# Nanobody substitutions against a Streptomycetaceae recombinase domain protein

Target, a resolvase/invertase-type recombinase catalytic domain-containing protein: MNHKTSVAYGYMRVFCDVTSQQVLAMEARIHRFAQVERLQLVSIYNEFVNGDQSVFNDLVTEVKRASAEVVIVPSLRHFSRNGLLQSLMLSRLEDAAGVEVLTLKEDGADREVPQ

Starting nanobody: QVQLVETGGGLVQTGGSLRLSCKASGRTFSTATMGWFRQAPGKERDFVAKILLRYGRTTYADSVKGRFTISRDNASNMVYLLMNNLKPEDTAVYYCAARKRGQSYTNDPSAYAYWGQGTQVTVSS

In silico complex, binder last:
Amino acid sequence: MNHKTSVAYGYMRVFCDVTSQQVLAMEARIHRFAQVERLQLVSIYNEFVNGDQSVFNDLVTEVKRASAEVVIVPSLRHFSRNGLLQSLMLSRLEDAAGVEVLTLKEDGADREVPQ
Amino acid sequence: QVQLVETGGGLVQTGGSLRLSCKASGRTFSTATMGWFRQAPGKERDFVAKILLRYGRTTYADSVKGRFTISRDNASNMVYLLMNNLKPEDTAVYYCAARKRGQSYTNDPSAYAYWGQGTQVTVSS
């Protein structure tokens, strides 16, 4: 049973109404997920609000360079709340960069309300 | 939509082996993980194994680790569960399930959008 340690990166958007404690808690969730799933988590990329994708673009470049297998996000809303843009960003990681995007377990409807 | 069809169930003696197959069809490009769950009479569906289709990364329930092997053939859209050293407690209906891109990556049945009809595995003592 050969098993390779998959290289993973994290990505999360820091929304303007999120406290620093909430940011740290979400980063801790990403670390715990990587530990449970036996992934080698290299870094978590944080993107700030304003519709900016500069950190996401850096992430795409880095996962290609490192031949990473996984990107962990808390939910797809961290890409965008716009469904079309969300799908395009997912495709850039999975189809163009060849990584698997894994999302965390959804704890409650109050944080991840479907559109 | 994705349709999943399981085959390979049956009756086997304790210590025996079976190989289950799951064929995925339809819009399979949106499927990121496939897995196996099982449900014994009067019990909830329990996680057995899952595989990330792109890289072949596997995860097993503790109760089957070392005895069961999940594998995939992406060209044919097939996932397999090789079950060795079967025990009476492995008796259940086995379900193939698929996680859609973007769903939570967990072992909970709620994380899986698509399900097969199930195939019965019976392990006699």
């Amino acid at each position: 049973m050969n098993h390779k340690t998959s290289v993973a990166y994290g990505y999360m958007r820091v929304f303007c109404d999120v406290t620093s404690q909430q940011v740290l808690a979400m980063e801790a969730r990403i670390h715990r997920f990587a530990q449970v799933e036996r992934l080698q988590l290299v870094s978590i990329y944080n993107e700030f609000v304003n519709g900016d994708q500069s950190v996401f673009n850096d992430l795409v470049t880095e996962v290609k360079r490192a031949s990473a297998e996984v990107v962990i996000v808390p939910s797809l809303r961290h890409f965008s709340r716009n469904g079309l843009l969300q799908s395009l960003m997912l495709s850039r990681l999975e189809d163009a960069a060849g990584v698997e995007v894994l999302t965390l377990k959804e704890d409650g409807a109050d944080r991840e309300v479907p559109q | 939509q994705v349709q999943l069809v399981e085959t390979g169930g049956g009756l086997v003696q304790t210590g025996g082996s079976l190989r289950l197959s799951c064929k995925a069809s339809g819009r399979t490009f949106s499927t990121a993980t496939m897995g196996w769950f099982r449900q014994a009479p009067g019990k909830e569906r329990d996680f057995v194994a899952k595989i990330l289709l792109r890289y072949g990364r596997t995860t097993y329930a503790d109760s089957v680790k070392g005895r069961f092997t999940i594998s995939r053939d992406n060209a044919s859209n097939m996932v397999y569960l090789l079950m060795n050293n079967l025990k009476p407690e492995d008796t259940a209906v086995y379900y193939c399930a698929a996680r859609k891109r973007g769903q939570s990556y967990t072992n909970d049945p709620s994380a899986y959008a698509y399900w097969g009809q199930g195939t019965q595995v019976t392990v006699s003592s």

The site centered on a target strand, Glu100 to Thr103, and took in neighboring loops and helices bearing the acidic Glu37, Glu94 and Asp95. The nanobody approached it mainly through CDR2 and CDR3. All structures and binding effects described here were computed, not measured.

Numbering is sequential along each chain, with no antibody scheme applied. Every substitution was in the binder, and each mutant was compared with the parent sequence, the best design up to that point.

## Arg57→Phe

Arg57 in CDR2 hydrogen-bonded to the target's Ser6 and the backbone of Glu37 and Arg38, and lay against Leu39. Modeling suggested that, upon Arg57→Phe, the binder lost affinity for the target. No reliable pose emerged, perhaps because a phenyl ring cannot donate those hydrogen bonds.

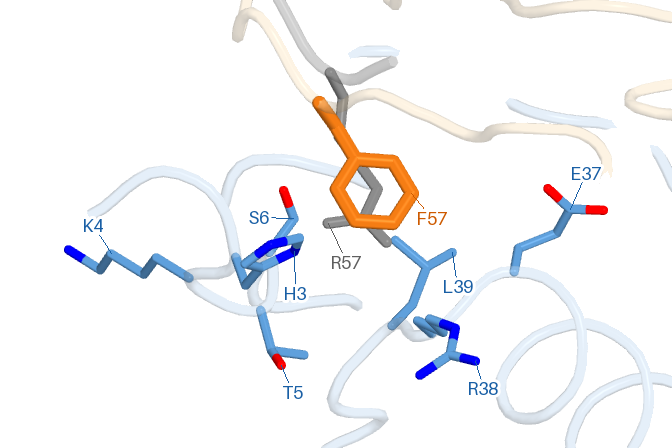
Arg57→Phe near target Ser6, Glu37, Arg38 and Leu39, with the old side chain gray, the new one orange and target residues blue. In every panel, a dashed line is a polar contact in that particular model; the text counts only contacts that most of the models share.

## Leu52→Arg

Leu52 in CDR2 rested on the target's Glu100 and Leu102. Leu52→Arg was a predicted gain for binding and was carried forward. Arginine kept both contacts and hydrogen-bonded to target Ser6. Binder Arg54 gained a bond to the target's Gly98 backbone, while Arg57 lost its Glu37 bond and Leu39 contact. The position seemed to reward a polar group.

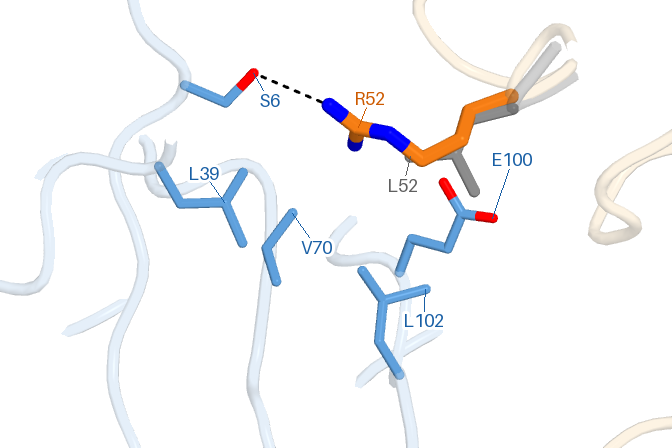
Leu52→Arg beside target Ser6, Glu100 and Leu102.

## Arg54→Val

Arg54 in CDR2 hydrogen-bonded to the target backbone at Glu94 and Gly98 and leaned on Gly98. Of the parent sequence and the Arg54→Val mutant, the better predicted binder was the parent, by far. The mutant could not be placed with confidence. Short, nonpolar valine presumably could not replace arginine's reach or hydrogen bonds.

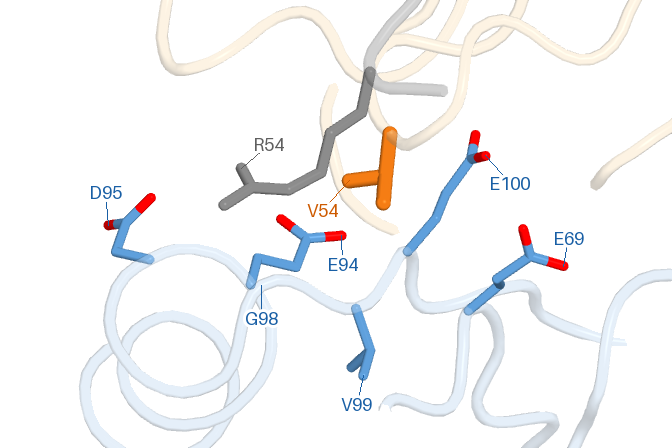
Arg54→Val with target Glu94, Gly98 and Glu100.

## Tyr55→Lys

Tyr55 in CDR2 lay against the target's Glu69 and hydrogen-bonded to the Gly98 backbone. When Tyr55→Lys was introduced into the parent sequence, predicted binding declined sharply. No dependable pose remained, suggesting that the ring's shape mattered more than a positive charge near Glu69.

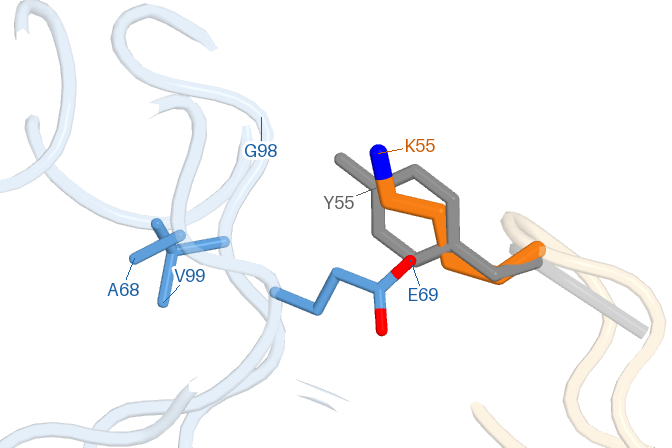
Tyr55→Lys next to target Glu69 and Gly98.

## Arg52→Thr

Arg52 bonded to the target's Ser6 and rested on Glu100 and Leu102. As for Arg52→Thr, the binder ended up binding better in the model, and this mutant became the parent sequence.

Threonine gave up Ser6 and Leu102 but hydrogen-bonded to Glu100 while still touching it. Binder Arg54 and Tyr55 both gained backbone bonds to Glu100, and Arg54 also packed against it, though losing its Gly98 bond. The smaller polar residue probably let CDR2 close around this glutamate.

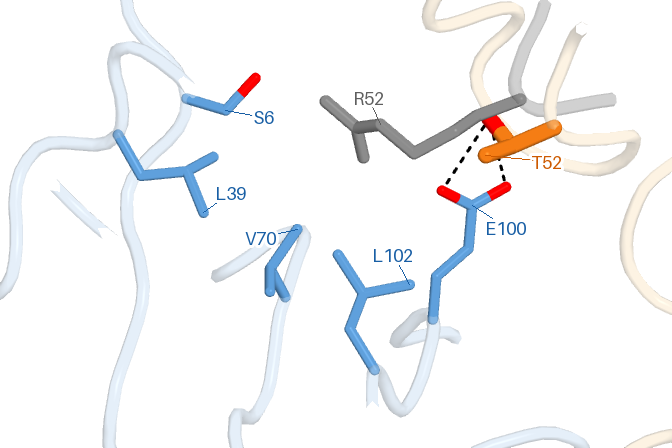
Arg52→Thr beside target Ser6, Glu100 and Leu102.

## Thr33→His, Arg54→Lys and Tyr55→Asn

Thr33 in CDR1 had no lasting target contact, while Arg54 and Tyr55 engaged the target's Glu69, Glu94, Gly98 and Glu100 between them. Modeling suggested that these three substitutions cost the binder much of its affinity. No trustworthy pose resulted. Disruption of CDR2 was a plausible cause, but no single change could be blamed.

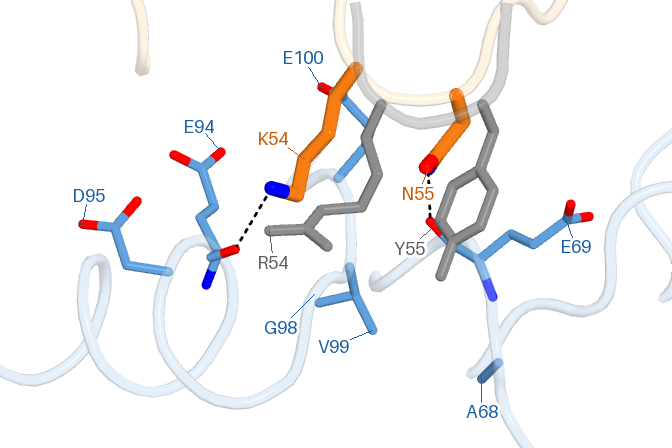
Arg54→Lys and Tyr55→Asn among target Glu69, Glu94, Gly98 and Glu100.

## Thr106→Phe

Thr106 in CDR3 rested against the target's Lys105. Thr106→Phe was a large predicted loss for binding. The ring kept that contact and also reached target Phe33, so the contacts did not explain the decline.

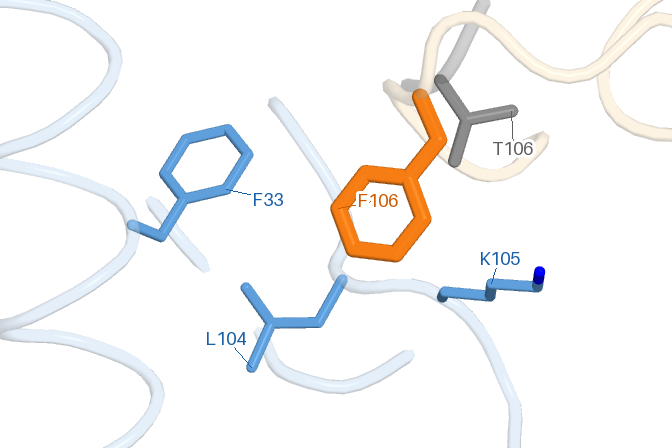
Thr106→Phe near target Phe33 and Lys105.

## Thr106→Pro

The same threonine, lying on target Lys105, was next replaced by proline. Of the parent sequence and this mutant, the parent was predicted to bind far better. The mutant had no convincing pose. Proline restricts the backbone and lacks an amide hydrogen, which may have distorted CDR3.

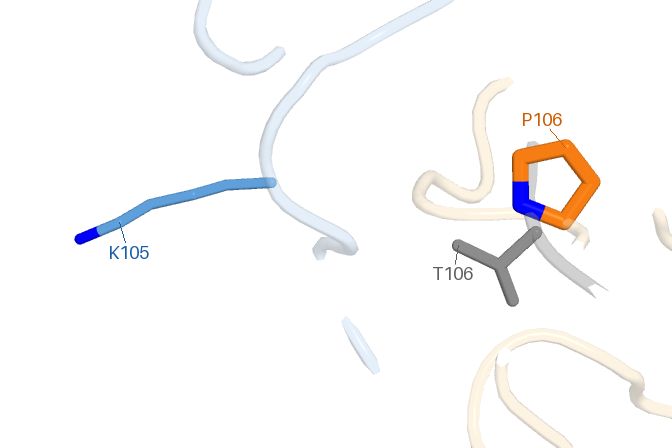
Thr106→Pro beside target Lys105.

## Gln103→Asp

Gln103 in CDR3 hydrogen-bonded through its backbone to the target's Thr103. When Gln103→Asp was introduced into the parent sequence, predicted binding improved, and the substitution was kept. Aspartate made the same bond, and framework Lys65 came near the like-charged target Arg38. Neither observation accounted for the gain.

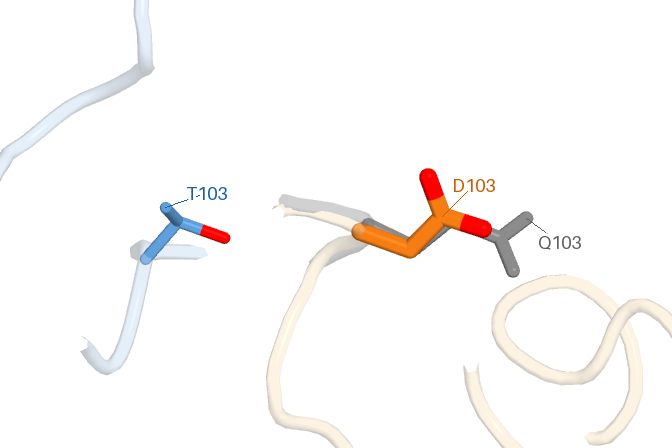
Gln103→Asp opposite target Thr103.

## Leu53→Asn

Leu53 in CDR2 only grazed the target's Glu100. With Leu53→Asn, the binder ended up binding far worse in the model. The backbone of Asn53 bonded to Glu100, but that of binder Tyr55 no longer did, hinting at an unfavorable shift in the loop.

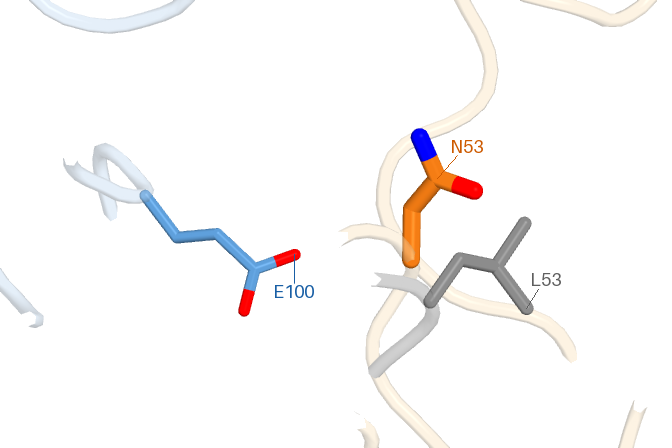
Leu53→Asn near target Glu100.

## Leu53→Phe

Leu53, with its slight touch on target Glu100, was also exchanged for an aromatic residue. Modeling suggested that, upon Leu53→Phe, the binder lost a great deal of affinity. The backbone bond to Glu100 again moved from Tyr55 to position 53, and binder Arg101 packed against target Leu90 instead of Glu94. Since polar and aromatic replacements caused the same bond swap, leucine probably helped shape CDR2.

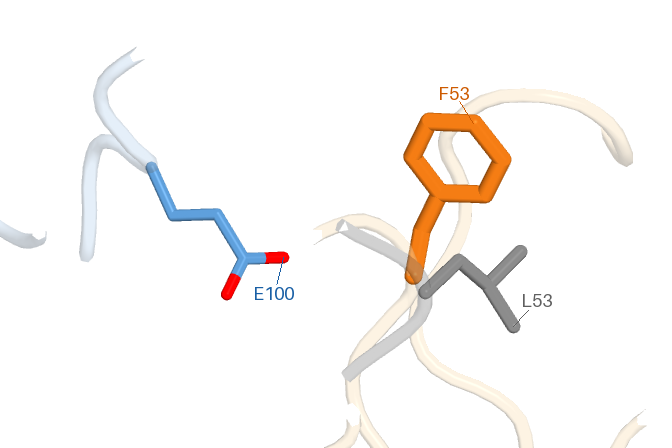
Leu53→Phe near target Glu100.

## Thr33→Ser, Leu53→Asn and Thr106→Phe

Binder Thr33 had no regular partner, Leu53 brushed target Glu100, and Thr106 lay on target Lys105. Together, the substitutions were a large predicted loss for binding, leaving no reliable pose. The latter two had each fared badly alone, so the serine's effect remained unknown.

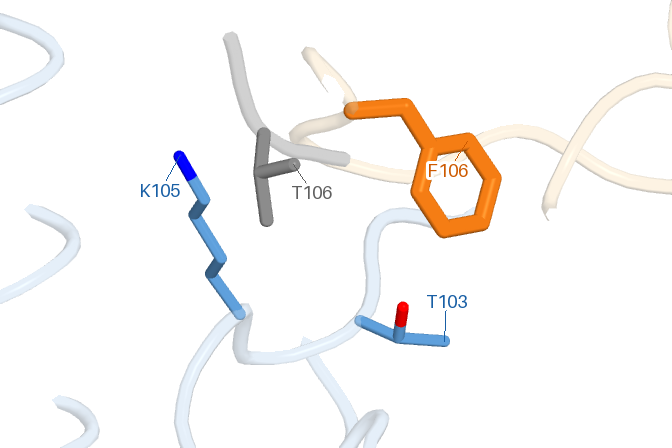
Thr106→Phe with target Thr103 and Lys105.

## Arg99→Asn, Gly102→Asn and Tyr105→Val

In CDR3, Arg99 skimmed the target's Val101 and Leu102, and Gly102 made a backbone bond to target Thr103. Tyr105 lay against the target's Phe33, Glu37 and Leu102 and paired backbone to backbone with Thr103. Of the parent sequence and this triple mutant, the parent was much the better predicted binder. The mutant could not be positioned confidently. Losing the tyrosine's broad surface or the glycine's flexibility could have contributed, but neither was tested alone.

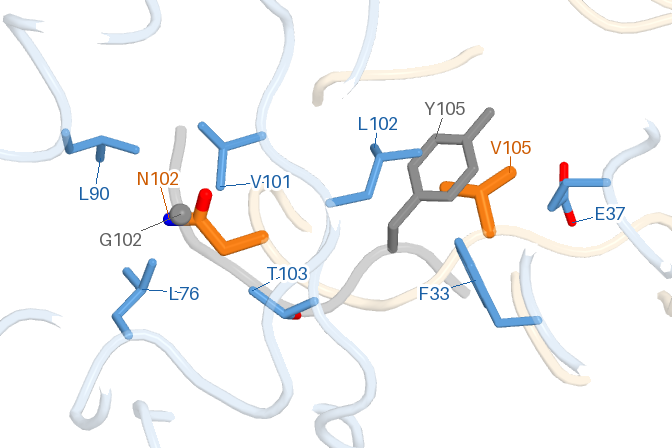
Tyr105→Val and Gly102→Asn near target Phe33, Glu37, Leu102 and Thr103.

## Arg54→Lys, Asp103→Val and Asp108→Ser

Binder Arg54 engaged the target's Glu94, Gly98 and Glu100. In CDR3, Asp103 made a backbone bond to target Thr103, and Asp108 formed a salt bridge with target Lys105. When the three substitutions were introduced into the parent sequence, predicted binding declined steeply.

Lys54 kept arginine's contacts and added target Val99, Val103 kept the backbone bond, and Ser108 had no steady partner. The missing salt bridge was a likely contributor, although it was not isolated.

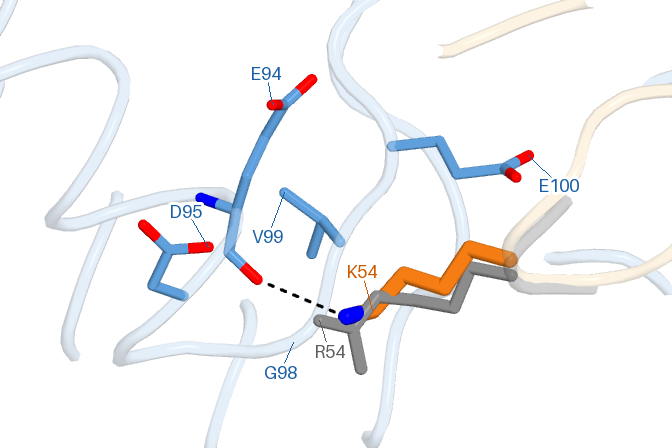
Arg54→Lys among target Glu94, Gly98, Val99 and Glu100.

## Thr52→Arg, Asp103→Ala and Thr106→Ser

Binder Thr52 bonded to target Glu100, Asp103 bonded through its backbone to target Thr103, and Thr106 touched target Lys105. With all three replaced, the binder ended up binding far worse in the model.

Arg52 bonded to Ser6 instead of Glu100, Ala103 kept the backbone bond, and Ser106 lost contact. Binder Tyr55 lost its Gly98 packing and Glu100 bond, while Arg57 traded its Glu37 bond for a salt bridge with Glu69. The result fitted the earlier preference for threonine at 52, but any of the changes could have contributed.

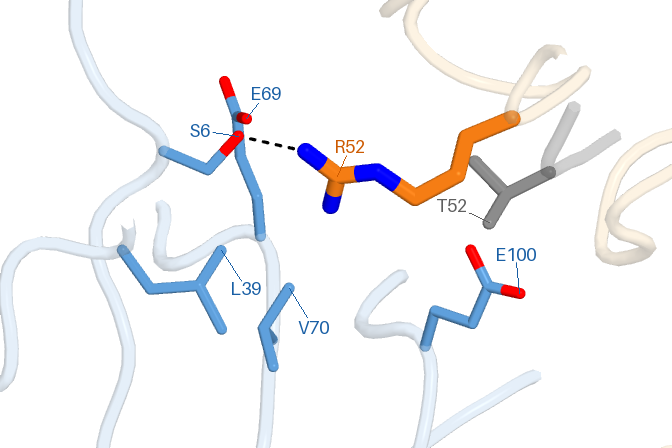
Thr52→Arg beside target Ser6, Glu69 and Glu100.

## Phe29→Ser, Met34→Thr and Thr106→Phe

Phe29 and Met34 in CDR1 had no persistent target contacts, and Thr106 rested on target Lys105. Modeling suggested that, upon these substitutions, the binder gained affinity, and all three were retained.

Ser29 and Thr34 likewise made no steady contact. Phe106 lay on Lys105, this time without reaching target Phe33, and binder Lys65 was no longer near target Arg38. Phe106 had fared badly in two earlier mutants, so its effect appeared to depend on context. The CDR1 changes may have adjusted how the loops sat, but no substitution could be credited individually.

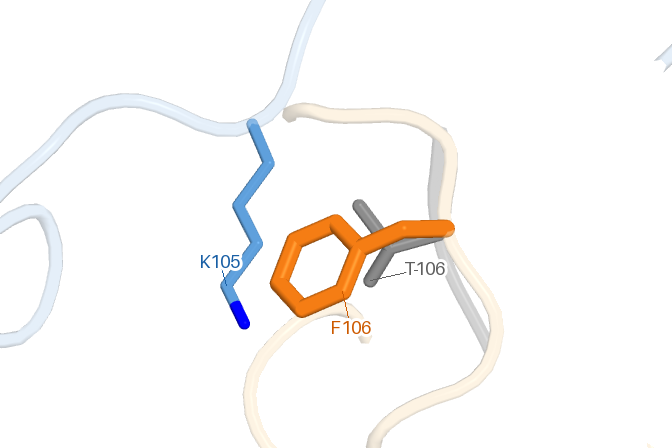
Thr106→Phe against target Lys105.

## What this target wants from a binder

The best design carried Phe29→Ser, Met34→Thr, Leu52→Thr, Gln103→Asp and Thr106→Phe. It had a confidently modeled interface and was predicted to bind far better than the starting nanobody.

Final sequence: QVQLVETGGGLVQTGGSLRLSCKASGRTSSTATTGWFRQAPGKERDFVAKITLRYGRTTYADSVKGRFTISRDNASNMVYLLMNNLKPEDTAVYYCAARKRGDSYFNDPSAYAYWGQGTQVTVSS

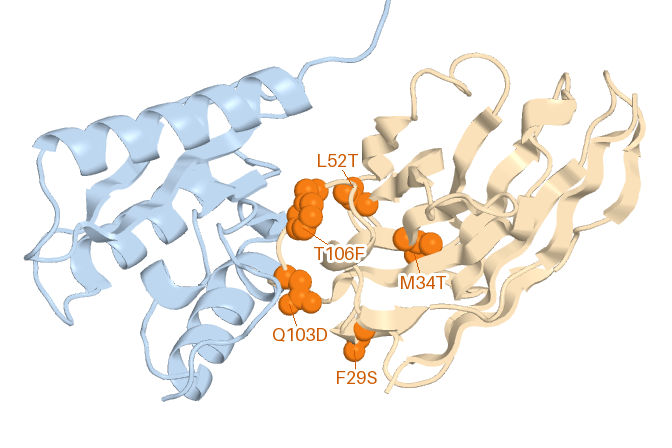
The final complex, with the target pale blue, the binder pale orange and side chains differing from the start as orange spheres.

In CDR2, the predictions favored surrounding the target's Glu100 with a small hydroxyl side chain at binder position 52 and the backbones of 54 and 55. They also favored leucine at 53, a long basic residue at 54 reaching the Glu94 backbone, tyrosine at 55 against Glu69, and arginine at 57 bonding to Ser6 and the Glu37 backbone.

In CDR3, the favored design used the backbone of binder residues 102 to 105 to bond with target Thr103, with aspartate preferred to glutamine at 103. Binder Tyr105 covered the target's Phe33, Glu37 and Leu102, Arg101 paired with Glu94 and Asp95, and Asp108 paired with Lys105, although none of these three was varied alone.

The predictions argued against nonpolar replacements at 54 or 57, lysine at 55, asparagine or phenylalanine at 53, and proline at 106. They favored phenylalanine at 106 only in the design that also carried Ser29 and Thr34.